User: I have a target and a starting antibody Fv, and I'd like to learn what makes a binder better here. What are the sequences?

Model: The target is a clan AA aspartic protease from Candidatus Gottesmanbacteria; the sequence may be one domain of it.

Target: MIYLSASHHPHAKVHVKFNNTWSTVDCLIDTGFSSGIALPVKYLSLINERAKWRQSFELADGSLVELDVYKLSIRYADKTKIVSAIFSQGKDALLGVEFLDGYSLFLDLKNYKVSLS

Starting Fv, heavy-chain variable domain then light-chain: VH: QVQLVESGGGVVQPGRSLRLSCASSGFTFGYGSMHWVRQPPGKGLEWVAFISISGRFKYYSDSVKGRFTISRDNSKNTVYLQMNSLRAEDTALYYCAREGGHEHFTANMDYWGQGTLVTVSS VL: EIVLTQSPSSLSASVQDRVTITCRASQVIKRSLAWFQQKPGKAPKLLIYAASKLQSGVPSRFRGSGSGTDFTLTISSLQPEDFATYYCQQIMNSQRTFGGGTKVDIK

Predicted starting complex, target first:
């Protein structure tokens, strides 16, 4: 399911595979985020996957930070992608360009419509 | 309110071992990458060791590599520093510090304990 | 390993003085530099991150500047509570090396 929040930010409910179980995660769609998904650290206890590598990320303030990178499966609209995932201290899950690549994102703030196809 | 509490320091002879613990409390979501930083009496800060949030990636300063081992138990919100083959130059106040941030992905060391003193003397 | 060279190692100053401390990195670290304050008997306290961003609760008289290899901490009007030792730290990678420190004493 894809929708606009009360503050007009685009959201998508996607299924993320934690261990052998699919769970619904409500994600803010963030076209400024290059990886696949960023998850609140509370989800870290649910995964059996080990971090694959560490990678430097350039933040909006121009600084670099190294983070553990995981590979996770995400399902949306009967399609499954394996994407890069990181865990953050934030409360929101973010859905990034690595996941969105291959979809058409339509955002109409005049008519309050959003679609991801 | 975040608190970090180090323990396990003491006076030991050269060549002996100690294990330090750093317990975290006050976090609702208390995971973060963790560091040990030491400060010899009257001297500056020296970074010692790092462990990533997953526990998979560990890095050590050259001065302790091969002698010290960092580990973590996330179910107990605790990080450990196993210090083997201790030397006089390892004498220092040992802090644990946690990476955190006020937003999303910062890796700042913004939470520190008060330190535990390790004295290595013959 | 990234080496940070801080200068001066110590200075004496009076209340209301402007104080400048420098930190130079052995390689380019972009804006991945933090500044810490440490008072005797206390743990270090984060002042500045990302070279110039003020940590929550830190007075605005503290300012950080620079990028690449050359960085500066400035205290625009020194207060009695600012007499401490200051450290820079690189945050570009997980080996969080520190500068040698700068002790700021009362003149």
């Amino acid at each position: 399911m894809i929708y606009l929040s009360a503050s007009h930010h685009p959201h998508a409910k996607v299924h993320v595979k934690f261990n052998n179980t699919w769970s619904t995660v409500d994600c803010l769609i963030d076209t400024g985020f290059s990886s696949g998904i960023a998850l609140p650290v509370k989800y870290l206890s649910l995964i059996n996957e080990r971090a694959k590598w560490r990678q430097s990320f350039e933040l909006a303030d121009g600084s670099l930070v190294e983070l553990d990178v995981y590979k996770l499966s995400i399902r949306y609209a009967d399609k499954t992608k394996i994407v890069s995932a990181i865990f953050s201290q934030g409360k929101d899950a973010l859905l990034g360009v690595e996941f969105l690549d291959g979809y058409s994102l339509f955002l109409d703030l005049k008519n309050y419509k959003v679609s991801l196809s | 309110q975040v608190q970090l509490v180090e323990s396990g320091g003491g006076v030991v002879q050269p060549g002996r071992s100690l294990r330090l613990s750093c317990a975290s409390s006050g976090f609702t979501f208390g995971y973060g990458s963790m560091h040990w930083v030491r400060q010899p009496p009257g001297k500056g800060l020296e970074w010692v060791a790092f462990i990533s949030i997953s526990g998979r990636f560990k890095y050590y300063s050259d001065s302790v590599k091969g002698r010290f081992t960092i580990s973590r138990d996330n179910s107990k919100n605790t990080v450990y520093l196993q210090m083997n083959s201790l030397r006089a130059e390892d004498t220092a106040l040992y802090y644990c510090a946690r990476e955190g941030g006020h937003e999303h992905f910062t890796a700042n060391m913004d939470y520190w304990g008060q330190g535990t003193l390790v004295t290595v003397s013959s | 390993e990234i080496v940070l060279t801080q200068s001066p190692s110590s200075l004496s100053a009076s209340v209301q003085d402007r104080v400048t401390i420098t930190c130079r990195a052995s390689q380019v670290i972009k804006r991945s530099l933090a500044w810490f304050q440490q008072k005797p008997g206390k743990a270090p306290k984060l002042l500045i991150y990302a070279a110039s961003k003020l940590q929550s609760g830190v007075p605005s008289r503290f300012r950080g500047s620079g990028s690449g290899t050359d960085f500066t901490l400035t205290i625009s009007s020194l207060q009695p509570e600012d007499f401490a030792t200051y450290y820079c730290q690189q945050i570009m990678n997980s080996q969080r090396t520190f500068g040698g420190g700068t002790k700021v004493d009362i003149k």

Residue numbers simply count along each chain as shown, not by an antibody numbering scheme. Everything below, structures and verdicts alike, comes from computational prediction; nothing here has been measured.

User: What does the site look like?

Model: It is a mixed surface. The target offers a greasy patch (Leu59, Val65, Leu67, Ile86), a helix edge (Val41, Lys42, Leu44), and several acids (Glu58, Asp61, Glu66, Asp68), with basic Arg50 and Arg54 nearby. In the starting model, heavy-chain Phe105 sits on the greasy patch, heavy-chain Tyr31 on Val41, and heavy-chain Phe57 against Ala51, Trp53, Arg54 and Asp68. Heavy-chain Ser52 and Ser54 hydrogen-bond to Asp68. On the light-chain side, Lys30 forms a salt bridge with Glu58, and Arg31 and Ser32 bond to the backbone of Asp61 and Leu64.

User: Start with a double mutant: heavy-chain Arg56→Asp with light-chain Met92→Val. Does it improve the affinity of this binder for the target?

Model: Yes, affinity is predicted to improve, so this mutant becomes the running best. Heavy-chain residue 56 is in CDR-H2. As Arg it packs on target Ala51 and bonds to that residue's backbone. As Asp it keeps the backbone bond and adds a salt bridge with target Arg50. Light-chain residue 92, in CDR-L3, rests on target Leu64 both before and after. A likely reason for the gain is that an acid suits basic Arg50 better than another base does, but the mutations came together, so neither can claim the credit.

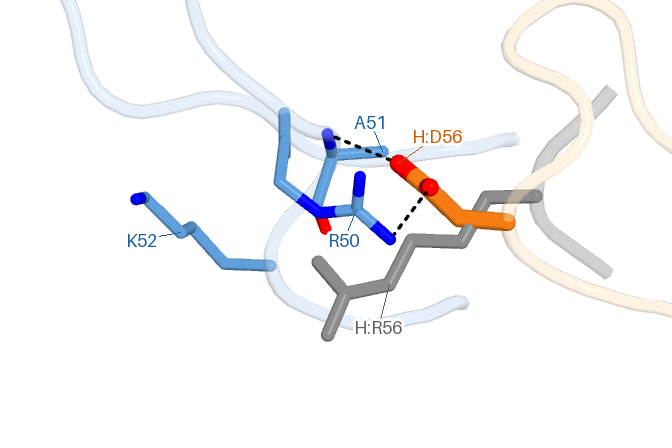
Heavy-chain Arg56→Asp near target Arg50, Ala51 and Lys52, with the old side chain in gray, the new one in orange and target residues in blue. In every panel, a dashed line is a polar contact in that particular model; only those that persist from model to model count as bonds in the text.

User: On that running best, take heavy-chain His104→Phe with light-chain Val92→Leu. Does binding rise?

Model: No, it is predicted to stay flat, and the running best is unchanged. Heavy-chain His104, in CDR-H3, has only a marginal contact with target Gly90. Phe104 reaches much more: Ala38, Ser88, Gly90 and Leu94, plus a backbone-to-backbone hydrogen bond with Gln89. Light-chain Leu92 stays on Leu64, as Val92 does. The added contacts bring no predicted gain, and the model doesn't show why.

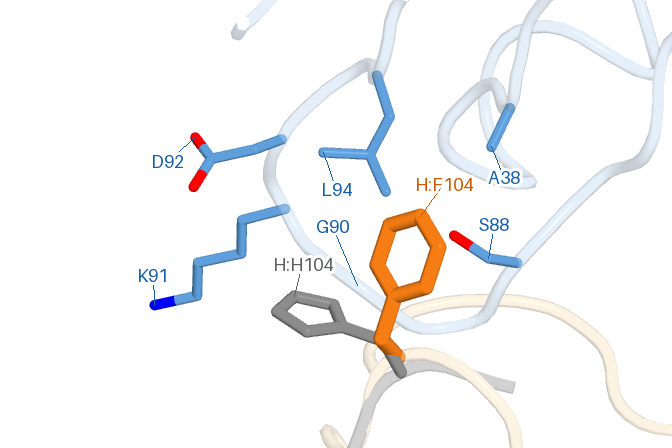
Heavy-chain His104→Phe, drawn with target Ala38, Ser88, Gly90, Lys91, Asp92 and Leu94.

User: If we introduced light-chain Ser32→Asp alone, should we expect the binder to improve?

Model: No, the prediction is for a steep decline, and the mutation is not kept. Ser32, in CDR-L1, uses its side chain to hydrogen-bond to the backbone of target Leu64. With Asp there, the model no longer settles on a trustworthy placement, so there are no new contacts to interpret. One plausible reason is charge: Asp is negative, and this side of the target already carries Glu58, Asp61 and Glu66.

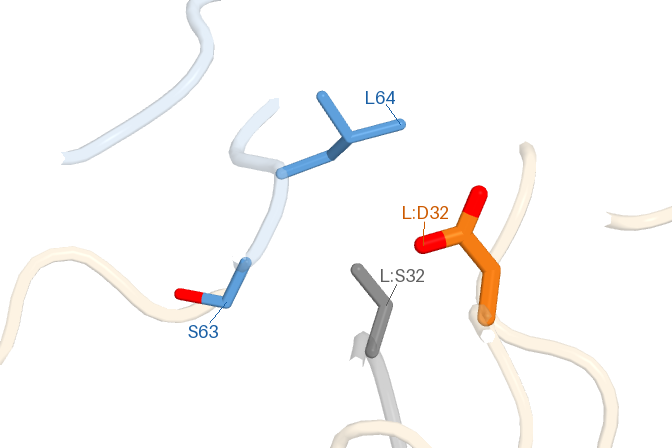
Light-chain Ser32→Asp, drawn with target Ser63 and Leu64.

User: Next, heavy-chain Asp56→Ser with light-chain Val92→Gly. Would that improve the affinity?

Model: No, predicted affinity holds steady, and the running best keeps Asp56 and Val92. Ser56 gives up the salt bridge with target Arg50 and the bond to the backbone of Ala51, leaving slight contact with both. Gly92 has no side chain to rest on Leu64, and touches Ser56, Leu64 and Glu66 of the target only lightly. Both positions lose contacts at little predicted cost, which suggests that neither is a main support, though a pair can hide effects that offset each other.

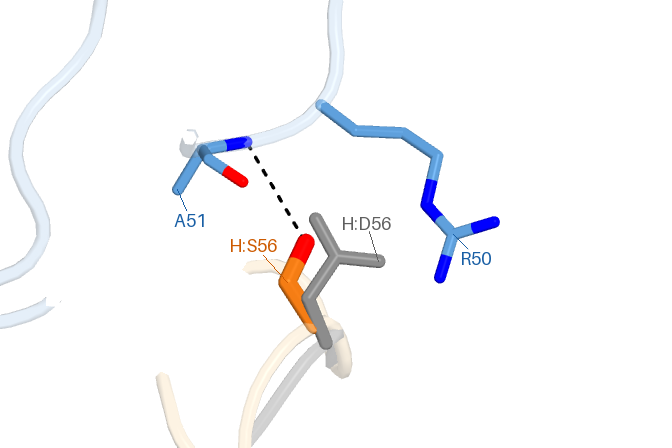
Heavy-chain Asp56→Ser, drawn with target Arg50 and Ala51.

User: Now a triple mutant in the heavy-chain: Phe29→Ser, Tyr31→Leu and Asp56→Ser. Does binding rise?

Model: No, it is predicted to fall a long way, and the running best stands. In that design Tyr31, in CDR-H1, packs on target Val41 and Leu44; Phe29, close by in the same loop, has no lasting contact with the target. The model gives the triple mutant no dependable pose, so its contacts can't be compared. Asp56→Ser was also in the previous mutant, which held level, so suspicion shifts to the loss of two aromatic rings from CDR-H1. Which of them matters more is left open.

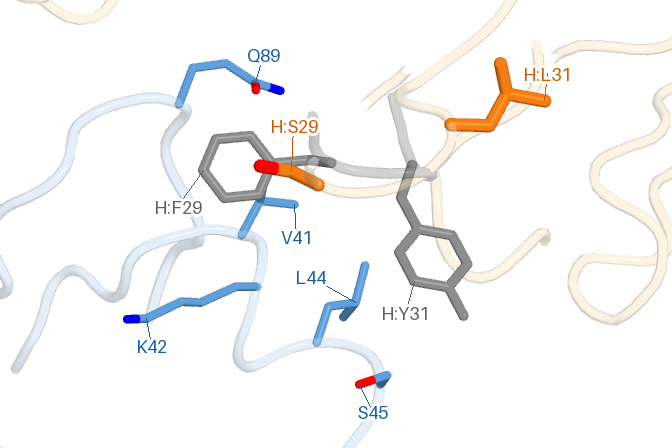
Heavy-chain Tyr31→Leu and Phe29→Ser, with the mutant laid onto the earlier design's pose, near target Val41, Lys42, Leu44, Ser45 and Gln89.

User: If we introduced heavy-chain Gly30→Met and Thr106→Tyr, should we expect the binder to improve?

Model: Yes, improvement is expected, and this mutant is the new running best. Neither Gly30 in CDR-H1 nor Thr106 in CDR-H3 has a steady contact with the target. Met30 now packs on target Ser45, while Tyr106 packs on Leu59 and hydrogen-bonds to Asp61. Elsewhere, heavy-chain Ala107 loses its contact with Val65, and light-chain Arg31 its packing on Gly62. The likely reason is that larger side chains fill space that was idle, with Tyr offering both a ring and a polar group. The two shares can't be separated.

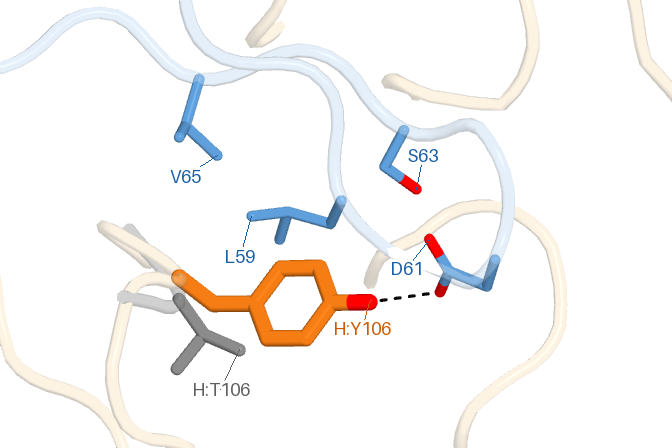
Heavy-chain Thr106→Tyr, drawn with target Leu59, Asp61, Ser63 and Val65.

User: From there, heavy-chain Gly32→Tyr with His104→Gln. Does that improve the affinity?

Model: Yes, affinity is predicted to improve again, and both mutations carry forward. Gly32, in CDR-H1, has no steady contact; Tyr32 packs on target Gln89. At 104, His packs on Gly90 and shares a backbone-to-backbone hydrogen bond with Gln89, whereas Gln104 shows only a faint contact with Leu59. Around them, heavy-chain Met30 now also reaches Leu44, and Ser54 hydrogen-bonds to Asp68. Since 104 loses contacts, the new ring at 32 is the likelier source of the gain, but the pair doesn't prove it.

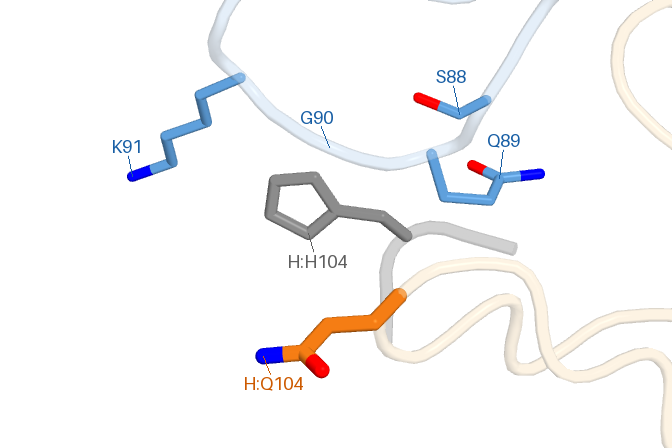
Heavy-chain His104→Gln, drawn with target Ser88, Gln89, Gly90 and Lys91.

User: Now a single mutation, heavy-chain Ala107→Val. Does binding rise?

Model: Yes, it is predicted to rise, and Val107 joins the running best. Ala107, in CDR-H3, only grazes target Val65; Val107 packs on it properly. The probable reason is simple: a slightly larger nonpolar side chain meets a nonpolar neighbor. As the only change, it can take the credit.

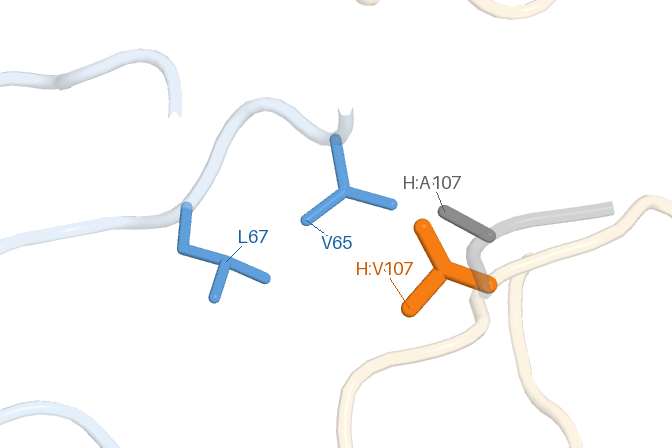
Heavy-chain Ala107→Val, drawn with target Val65 and Leu67.

User: If we introduced heavy-chain Phe105→Arg, should we expect the binder to improve?

Model: No, expect a decline in predicted binding; Phe105 stays. In CDR-H3, Phe105 packs on target Ala38, Leu59, Ile86, Ser88 and Leu94. Arg105 keeps Ser88 and Leu94, and gains hydrogen bonds to Ser88 and to the backbone of Asp92, but loses Ala38, Leu59 and Ile86. The new polar bonds don't seem to make up for placing a charge where the surroundings are largely greasy.

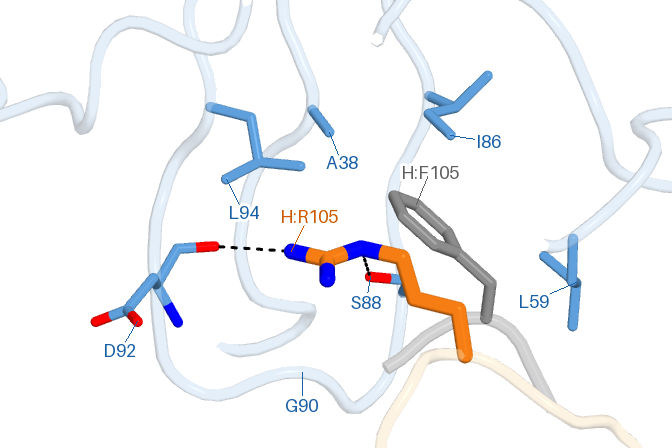
Heavy-chain Phe105→Arg, drawn with target Ala38, Leu59, Ile86, Ser88, Gly90, Asp92 and Leu94.

User: What about heavy-chain Phe57→Thr with Phe105→Leu? Would affinity improve?

Model: No, affinity is predicted to drop sharply, and neither mutation is kept. Phe57, in CDR-H2, packs on target Ala51, Trp53, Arg54 and Asp68; Thr57 holds only Arg54, plus a hydrogen bond to Asp68. Leu105 stays on Leu59 and Ile86 but loses Ala38, Ser88 and Leu94. New hydrogen bonds from heavy-chain Ser52 to Asp68 and Ser54 to Tyr70 don't rescue it, while Met30 and Tyr31 both let go of Leu44. Two aromatic rings give way to smaller side chains, which probably leaves too little packing, though the blame can't be divided.

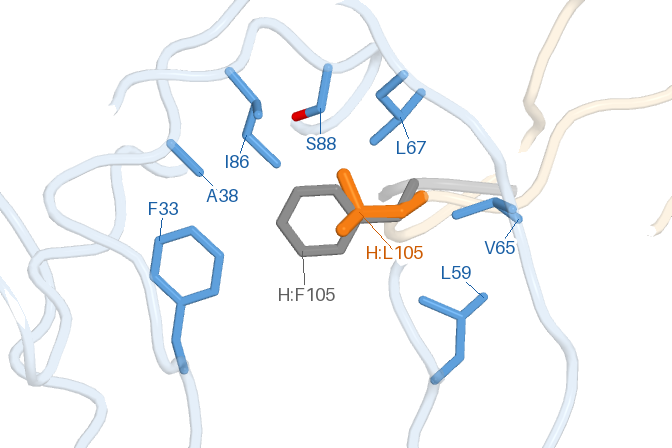
Heavy-chain Phe105→Leu, drawn with target Phe33, Ala38, Leu59, Val65, Leu67, Ile86 and Ser88.

User: Try heavy-chain Tyr32→Asp with Phe50→Tyr on the running best. Does binding rise?

Model: No, a large fall is predicted, and the running best is unchanged. Tyr32 packs on target Gln89, but Asp32 hardly meets it. Phe50, in CDR-H2, packs on Arg54; Tyr50 does the same and adds a hydrogen bond. Heavy-chain Val107 also loses its hold on Val65. On contacts alone, Asp32 is the likelier culprit, since it swaps a ring for a small charged group, but Tyr50 isn't cleared without a test of its own.

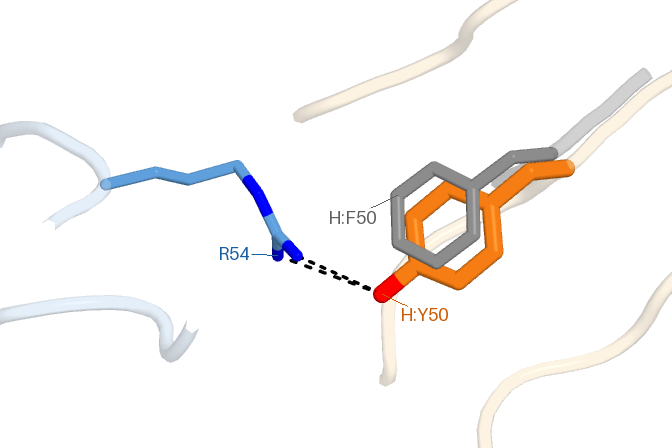
Heavy-chain Phe50→Tyr, drawn with target Arg54.

User: If we introduced heavy-chain Phe105→Ser together with light-chain Ala50→Glu and Ile91→Ala, should we expect the binder to improve?

Model: No, expect a severe decline in the prediction; all three are dropped. Ser105 leaves the greasy patch and only brushes target Gln89. Light-chain Glu50, in CDR-L2, packs on Ser63 but puts its negative charge close to that of Asp61. Light-chain residue 91, in CDR-L3, has just a slight contact with Leu64 either way. Lost greasy packing and like charges side by side are both reasonable explanations, and this mutant can't weigh one against the other.

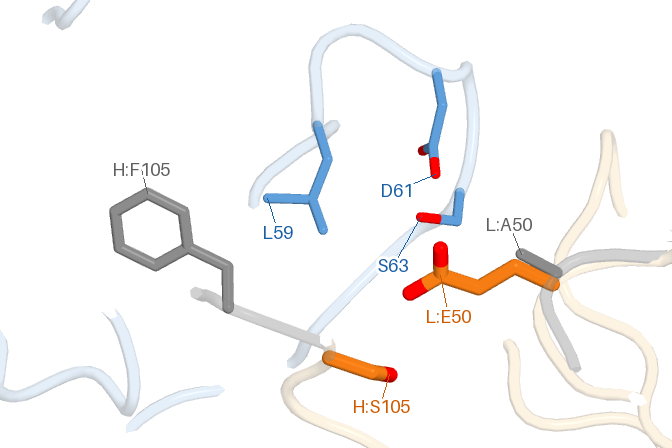
Heavy-chain Phe105→Ser and light-chain Ala50→Glu, with the old binder laid onto the new pose, near target Leu59, Asp61 and Ser63.

User: Then a heavy-chain triple: Tyr31→Trp, Phe57→Met and Phe105→Trp. Does it improve the affinity?

Model: No, predicted affinity drops heavily, and the running best stands. Trp31 still packs on target Val41, Lys42 and Leu44 and bonds to the backbone of Val41, but the hydrogen bond from residue 31's own backbone to Gln89 is gone. Met57 keeps Trp53 and Arg54 and loses Ala51 and Asp68. Trp105 retains all of Phe105's neighbors and adds Leu67. Those modest losses don't explain so large a fall. Trp may simply be too bulky at one or both sites, but that is a guess.

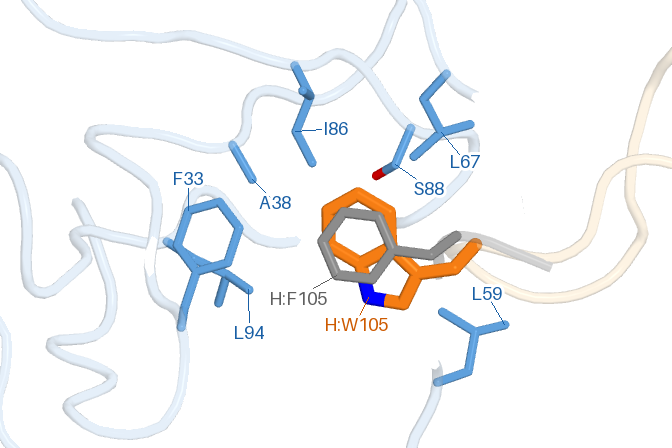
Heavy-chain Phe105→Trp, drawn with target Phe33, Ala38, Leu59, Leu67, Ile86, Ser88 and Leu94.

User: Consider heavy-chain Lys58→Glu with light-chain Ile91→Thr and Gln95→Arg. Does binding rise?

Model: Yes, it is predicted to rise, and this mutant becomes the running best. The contacts at the mutated positions don't say why. Heavy-chain residue 58 and light-chain residue 95 have no steady contact with the target before or after, and light-chain residue 91 stays at the edge of Leu64. What changes is nearby: heavy-chain Ser52 hydrogen-bonds to Asp68, and Tyr59 to Glu66. Whether any of the three mutations causes that is unclear.

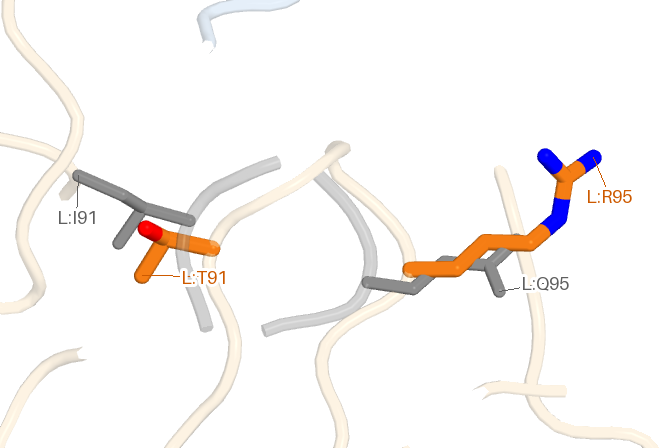
Light-chain Ile91→Thr and Gln95→Arg, with no target residue close enough to be drawn.

User: Which design is the overall best, then?

Model: That last mutant, which is predicted to bind far better than the starting Fv.

Overall best Fv, heavy-chain then light-chain: VH: QVQLVESGGGVVQPGRSLRLSCASSGFTFMYYSMHWVRQPPGKGLEWVAFISISGDFEYYSDSVKGRFTISRDNSKNTVYLQMNSLRAEDTALYYCAREGGHEQFYVNMDYWGQGTLVTVSS VL: EIVLTQSPSSLSASVQDRVTITCRASQVIKRSLAWFQQKPGKAPKLLIYAASKLQSGVPSRFRGSGSGTDFTLTISSLQPEDFATYYCQQTVNSRRTFGGGTKVDIK

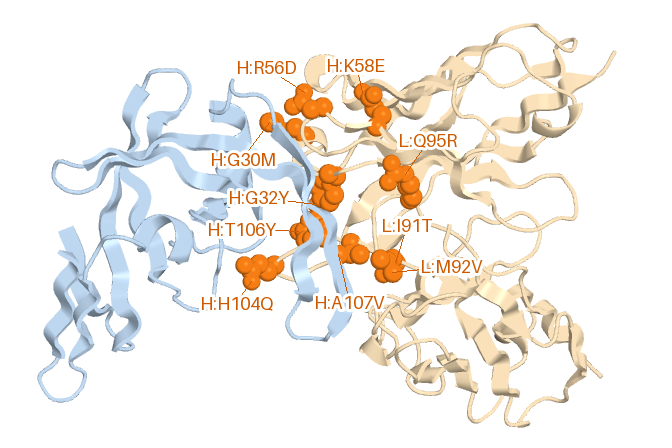
The whole complex, with the target in pale blue, the binder in pale orange, and side chains that differ from the start as orange spheres.

User: So what does this target want from a binder?

Model: The predictions favor a greasy, aromatic heavy-chain center with a basic light-chain flank.

At heavy-chain 105 they favor Phe, on Leu59, Leu67 and Ile86. Arg alone is worse; Leu, Ser and Trp all appear in mutants that fall far, though always with other mutations. At 107, Val beats Ala in a clean comparison. Tyr31 and Phe57 are also best left aromatic and unchanged, though their replacements were never tested singly.

Met30, Tyr32 and Tyr106 turn idle positions into contacts, each in a favorable pair. Asp32 belongs to a poor one.

Heavy-chain Asp56 matches target Arg50, but the level result with Ser56 suggests that it isn't essential. Heavy-chain 104 and light-chain 92 also look tolerant.

On the light-chain, Lys30, Arg31 and Lys53 face Glu58 and Asp61. They were never varied, but their charge suits those acids. The predictions favor keeping small, neutral Ser32 and avoiding new acids here: Asp32 alone is very damaging, and Glu50 appears in a failing triple.

Finally, more contacts don't guarantee a better prediction. Phe104 gains several for nothing, and Trp105 keeps its neighbors in a mutant that falls far.